# Minibinder design against the Mrr-like N-terminal domain protein

The target was Restriction system protein Mrr-like N-terminal domain-containing protein.

Target sequence: MRKDHEKRRKNTNAIFSKTILDLLKERGPLSTEQIHPLIQAIHPDICDDSIDRVIDGQHFGKKWKHLVRGAQQSLKRRGLIFLKNNKWHLVGNN

Starting binder: MDPAIERKFEEAVAVAKDAKRGDSAEFERLRREFERLAAGVDDPEVRRLLRIVRKAREDFRDD

All structures and outcomes here were computed by prediction, and none was measured in an assay.

Candidate 1 put alanine in place of the binder's Lys17, which touched target Gln58 and Phe60, and histidine in place of Asp59, which bonded to target Arg53 and His66. The pair was predicted to be severely damaging. No reliable complex emerged, so lost polar bonds were only a plausible cause.

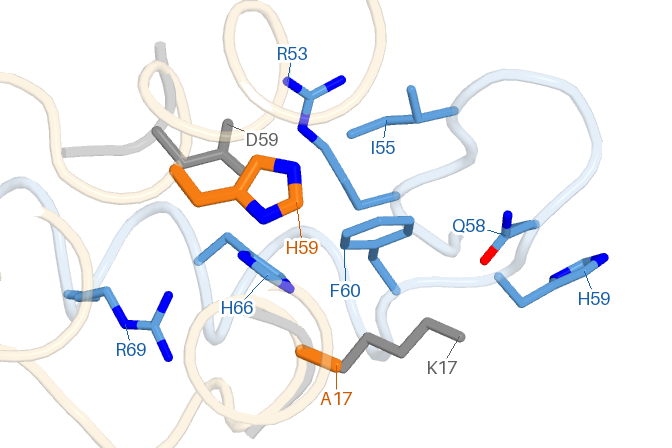
Ala17 and His59 overlaid on the earlier pose near target Arg53, Gln58 and His66, with old side chains gray, new ones orange and target residues blue. Each close-up shows one of several predicted models, with close polar atoms joined by dashes; the text follows the consensus of the predictions, so the two can differ.

Candidate 2 had glutamate in place of Lys55, a third-helix residue that lay against target Ile55 and made a backbone hydrogen bond to target Arg53. It came out ahead in the prediction and became the running best. Both contacts persisted, leaving the gain unexplained locally, although binder Asp62 now reached target Arg77.

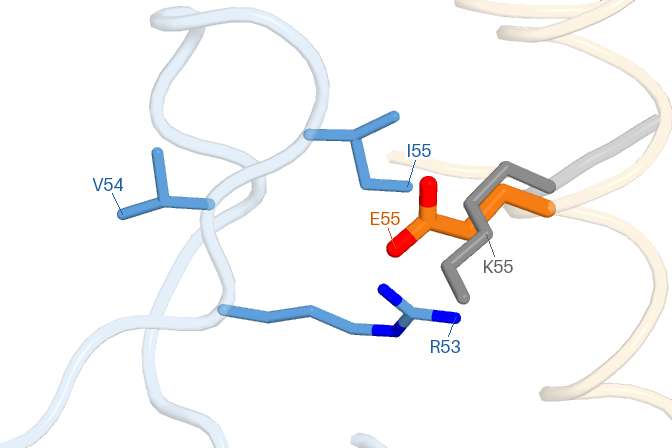
Glutamate in place of Lys55, beside target Arg53 and Ile55.

Candidate 3 put tyrosine in place of Phe9, leucine in place of Ala19 and glutamate in place of Lys20. On the target, the old residues respectively grazed Gln58, touched Lys65, and met Thr32 and Glu33. The modelled interaction got stronger, and all three mutations were kept. Tyr9 hydrogen-bonded to target Gln58, Leu19 covered target Gly61, Lys65 and His66, and Glu20 formed a salt bridge with that lysine. Any of them could have helped.

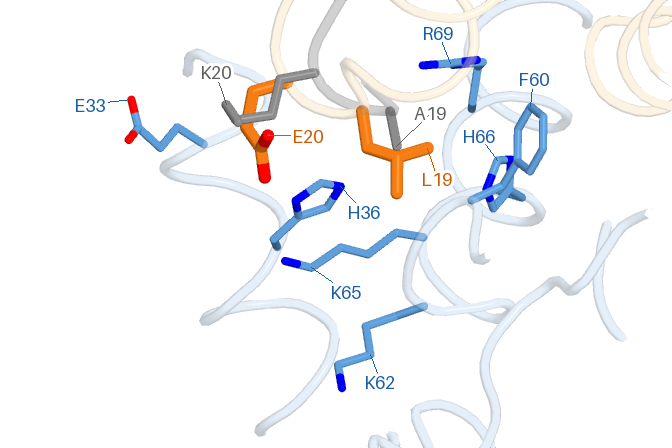
The binder's new Leu19 and Glu20 among target Glu33, His36, Lys65 and His66.

Candidate 4 had tyrosine in place of Leu19, the loop residue over target Gly61, Lys65 and His66, and serine in place of Asp59, still bonded to target Arg53 and His66. It fell far behind in the prediction. Tyr19 additionally reached target His36, but the salt bridges to target Arg53 and Lys65 disappeared. Crowding or lost charge pairing may have been responsible.

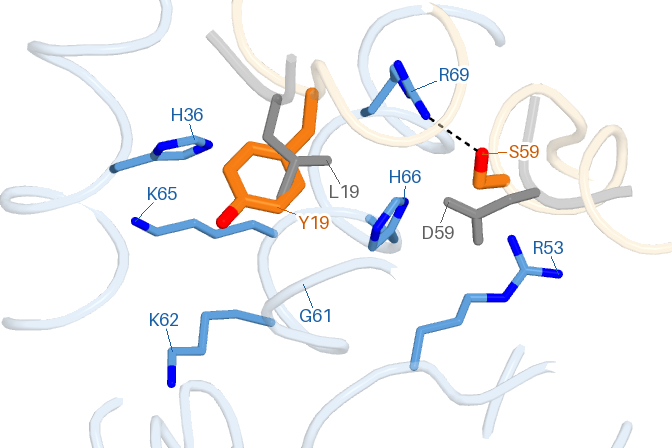
The binder's new Tyr19 and Ser59 with target His36, Arg53, Lys65 and His66.

Candidate 5 put tryptophan in place of Lys17, a first-helix residue resting against target Gln58 and Phe60. The modelled interaction became much weaker. Trp17 touched target Ile55, Phe60 and His66, while binder Val13 and Ala16 lost target Phe60, suggesting that the bulky ring displaced its neighbours.

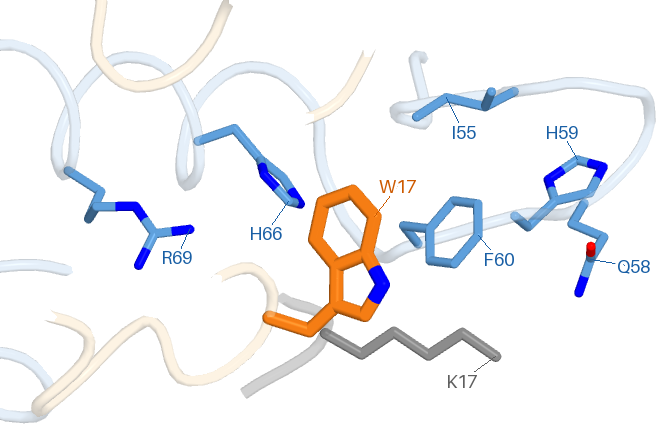
Tryptophan in place of Lys17, near target Ile55, Phe60 and His66.

Candidate 6 had arginine in place of Glu55, which contacted target Arg53 and Ile55, and tyrosine in place of Glu58, which had no stable partner. The pair was predicted to be advantageous and joined the running best. Arg55 preserved the old contacts, and Tyr58 lay against target Arg69 and Gln73. Aromatic rings suit such flat polar groups, a possible source of the gain, though neither mutation was tested alone.

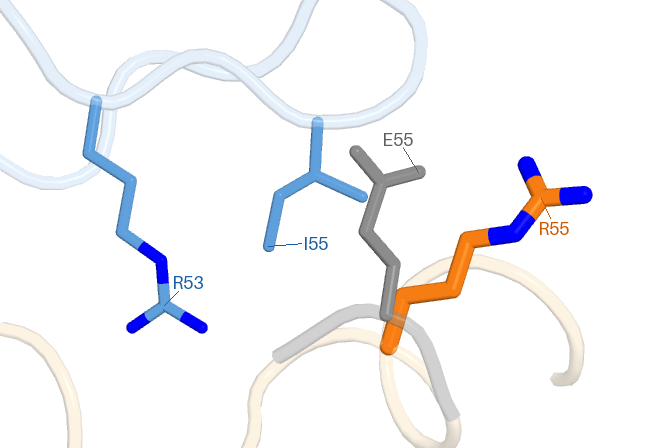
Arginine in place of Glu55, beside target Arg53 and Ile55.

Candidate 7 put tyrosine in place of Arg21, which grazed target Asn86, and glutamine in place of the terminal Asp63, which had no lasting contact. The prediction placed it far behind. Tyr21 settled against target Asn86, Gln63 brushed target Asn13 and Arg77, and binder Glu20 lost its salt bridge. These modest changes did not explain so large a drop.

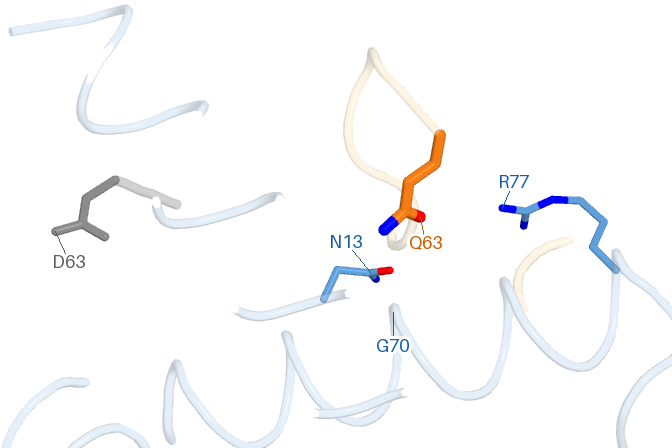
Glutamine in place of Asp63 near target Asn13 and Arg77, with the old binder overlaid on the new pose.

Candidate 8 had tryptophan in place of Asp18, glutamate in place of Gly22 and tyrosine in place of Asp62. Asp18 made a backbone hydrogen bond to target Arg69, Gly22 skimmed that arginine, and Asp62 skimmed target Leu67. Together they were predicted to be highly damaging. The complex could not be placed reliably; added bulk or loss of the flexible glycine may have distorted the loops.

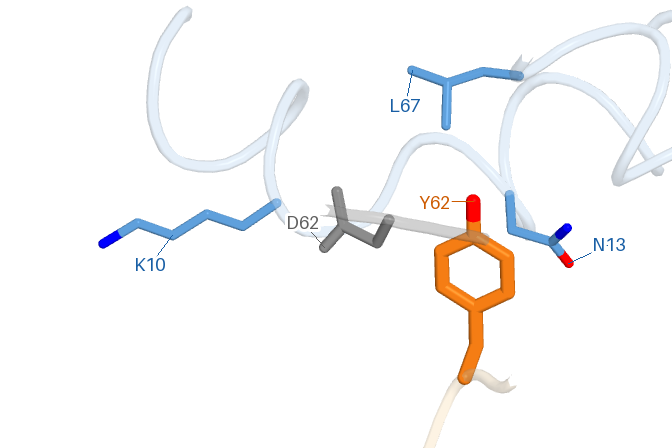
Tyrosine in place of Asp62, overlaid on the earlier pose near target Lys10, Asn13 and Leu67.

Candidate 9 put alanine in place of Leu19, which covered target Gly61, Lys65 and His66, and asparagine in place of Tyr58, which met target Arg69 and Gln73. The modelled interaction weakened sharply. Ala19 retained only target Lys65 and Asn58 found no consistent partner, so the smaller side chains probably buried too little surface.

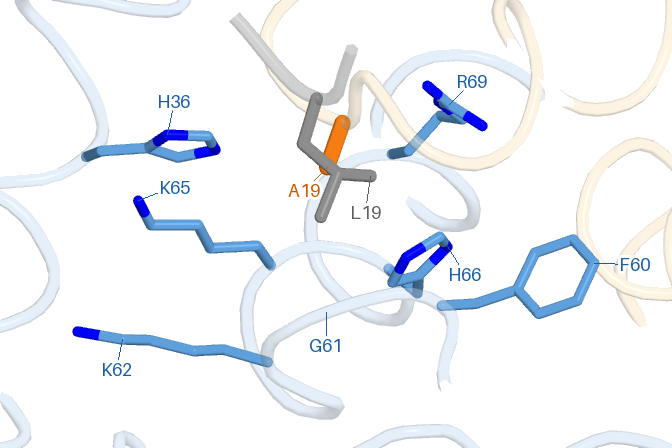
Alanine in place of Leu19, facing target Gly61, Lys65 and His66.

Candidate 10 had histidine in place of Lys17, which touched target Phe60, and asparagine in place of Glu20, which touched target Glu33 and bonded to target His36 and Lys65. The pair was predicted to be tolerated, without displacing the running best. His17 met target Phe60 and Gly61, while Asn20 kept only target Glu33. Either the lost bonds mattered little or new contacts offset them.

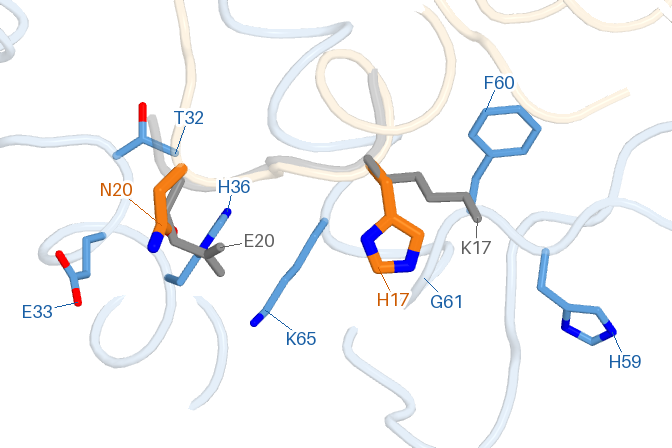
The binder's new His17 and Asn20 with target Glu33, His36, Phe60 and Gly61.

Candidate 11 put glutamate in place of Leu19, tryptophan in place of Asp59 and threonine in place of binder Phe60. Leu19 covered target Gly61, Lys65 and His66. Asp59 by now only skimmed target Gly70, Gln73 and Arg77, while the phenylalanine sat among target Arg53, Lys63, His66 and Leu67. This candidate came out far behind in the prediction. Glu19 paired with target Lys65 and Trp59 met target Asn13 and Gly70, but Thr60 left the aromatic site. The new contacts apparently could not replace the lost nonpolar ones.

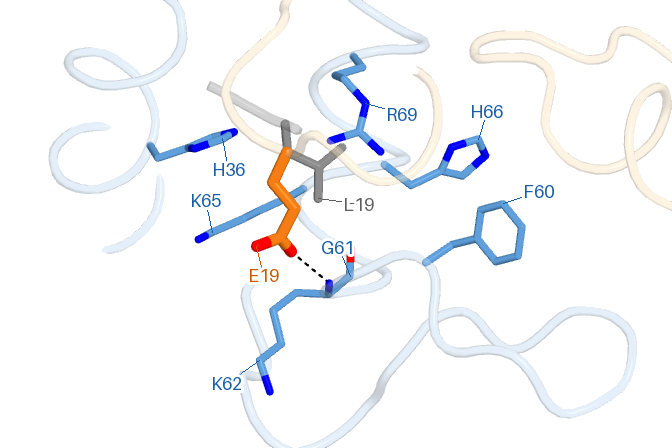
Glutamate in place of Leu19, near target Gly61, Lys62 and Lys65.

Candidate 12 had glutamate in place of Asp18, backbone-bonded to target Arg69, and tyrosine in place of Arg51, salt-bridged to target Asp56. The modelled interaction got weaker. Glu18 kept the backbone bond, whereas Tyr51 only brushed target Ile55 and Asp56, making the lost charge pair the likelier cause.

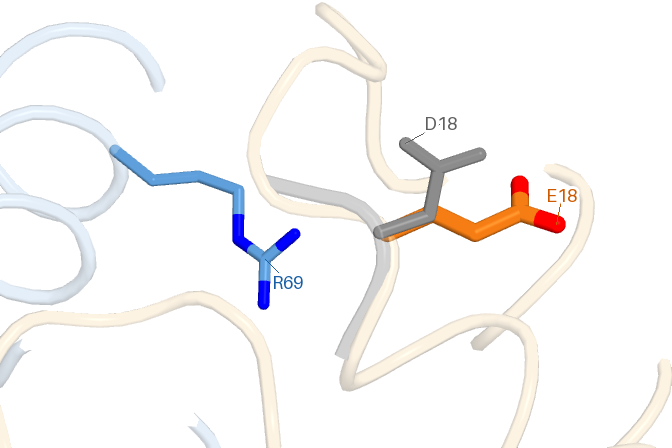
Glutamate in place of Asp18, beside target Arg69.

Candidate 13 put serine in place of Arg55, which lay against target Ile55 and was backbone-bonded to target Arg53. This was predicted to be very damaging. Both contacts survived, offering no explanation. Since lysine, glutamate and arginine had all served here, side-chain length or helix preference may have mattered more than charge.

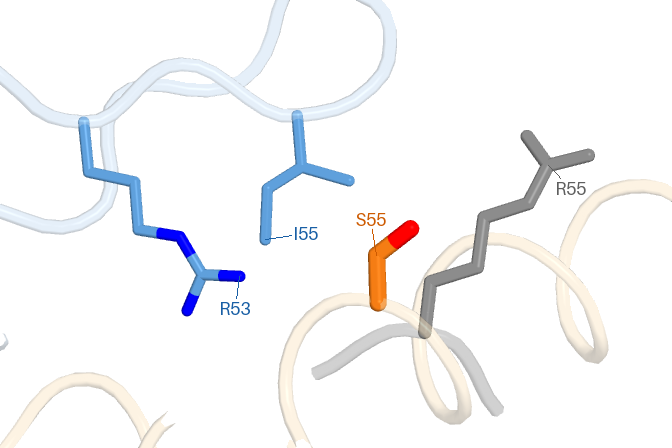
Serine in place of Arg55, beside target Arg53 and Ile55.

Candidate 14 had aspartate in place of Arg57, a loop residue in marginal contact with target Arg53. It came out about level in the prediction and was not kept. Asp57 gained a backbone hydrogen bond to that arginine while binder Glu20 lost its salt bridge, changes that may have been minor or cancelled out.

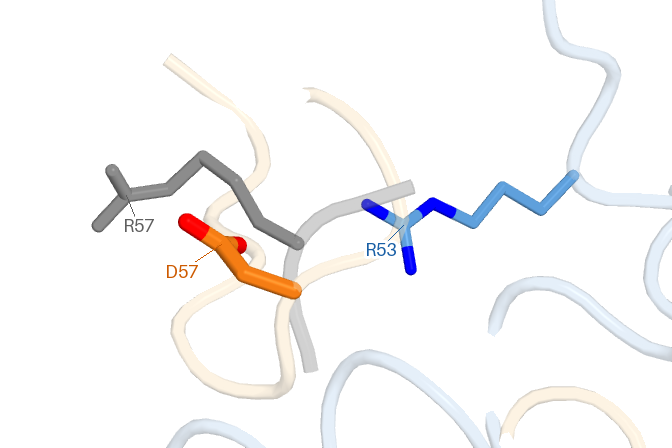
Aspartate in place of Arg57, beside target Arg53.

Candidate 15 put glutamate in place of Leu19, lysine in place of Ile52 and tryptophan in place of binder Phe60. On the target, the leucine covered Gly61, Lys65 and His66; the isoleucine met Ile55, Asp56 and Phe60; and the phenylalanine lay among Arg53, Lys63, His66 and Leu67. A much weaker modelled interaction followed. Glu19 paired with target Lys65, Lys52 traded target Phe60 for a hydrogen bond to target Gln58, and Trp60 made no lasting contact. Charges may have suited these sites poorly, or the larger ring may not have fitted.

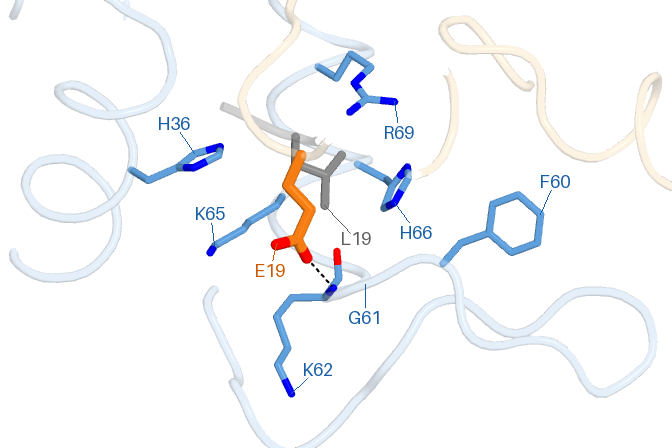
Glutamate in place of Leu19, with target Lys62, Lys65 and His66.

Candidate 16 had proline in place of Leu19, glutamate in place of Arg21 and glutamate in place of Tyr58. The old residues respectively covered the patch around target Lys65, grazed target Asn86, and met target Arg69 and Gln73. The prediction put it far behind. Pro19 kept only target Lys65, Glu21 skimmed target Arg69 and Glu58 disengaged, again suggesting a cost from lost contact surface.

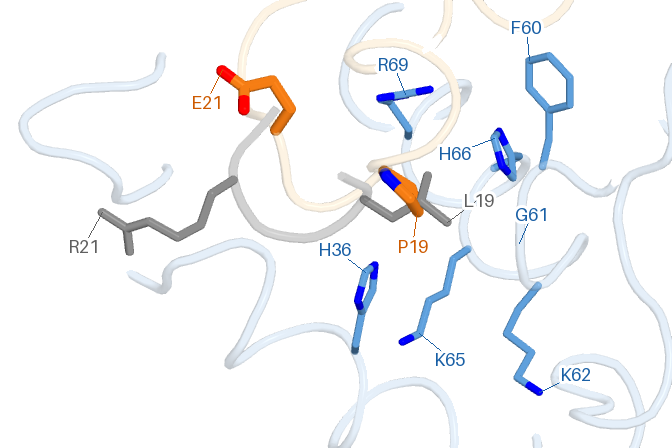
The binder's new Pro19 and Glu21 near target Lys65, His66 and Arg69.

Candidate 6 was the best overall, far ahead of the start in the prediction and with a confidently modelled interface. It carried the mutations to Tyr9, Leu19, Glu20, Arg55 and Tyr58.

Final binder: MDPAIERKYEEAVAVAKDLERGDSAEFERLRREFERLAAGVDDPEVRRLLRIVRRARYDFRDD

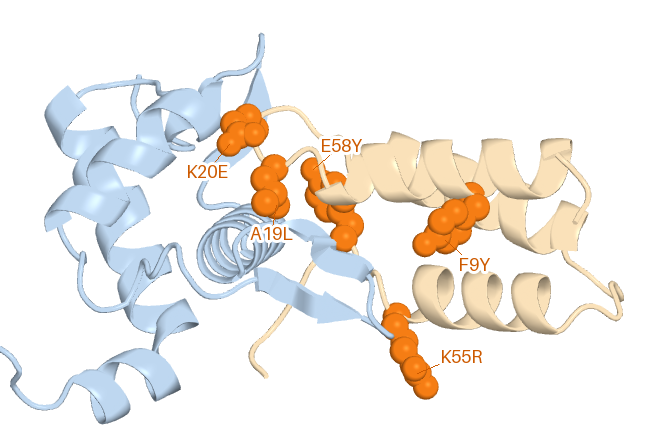
The final complex, with the target pale blue, the binder pale orange and side chains that differ from the start as orange spheres.

The predictions favored a binder with leucine at 19 against target Gly61, Lys65 and His66, tyrosine at 58 against target Arg69 and Gln73, and phenylalanine at 60 near target His66 and Leu67. Compact nonpolar residues at binder positions 13, 16, 52 and 56 surrounded target Phe60, arginines at 48 and 51 paired with target Asp56, and the backbone at 16 and 18 held target Arg69. Binder position 55 accepted long side chains of either charge, and the salt bridge from 20 appeared replaceable. The clearest mutations to avoid were tryptophan at 17 and serine at 55, each predicted to be very damaging alone. Replacing the binder's Leu19, Arg51, Ile52, Tyr58 or Phe60 was also disfavored, though only ever alongside other mutations.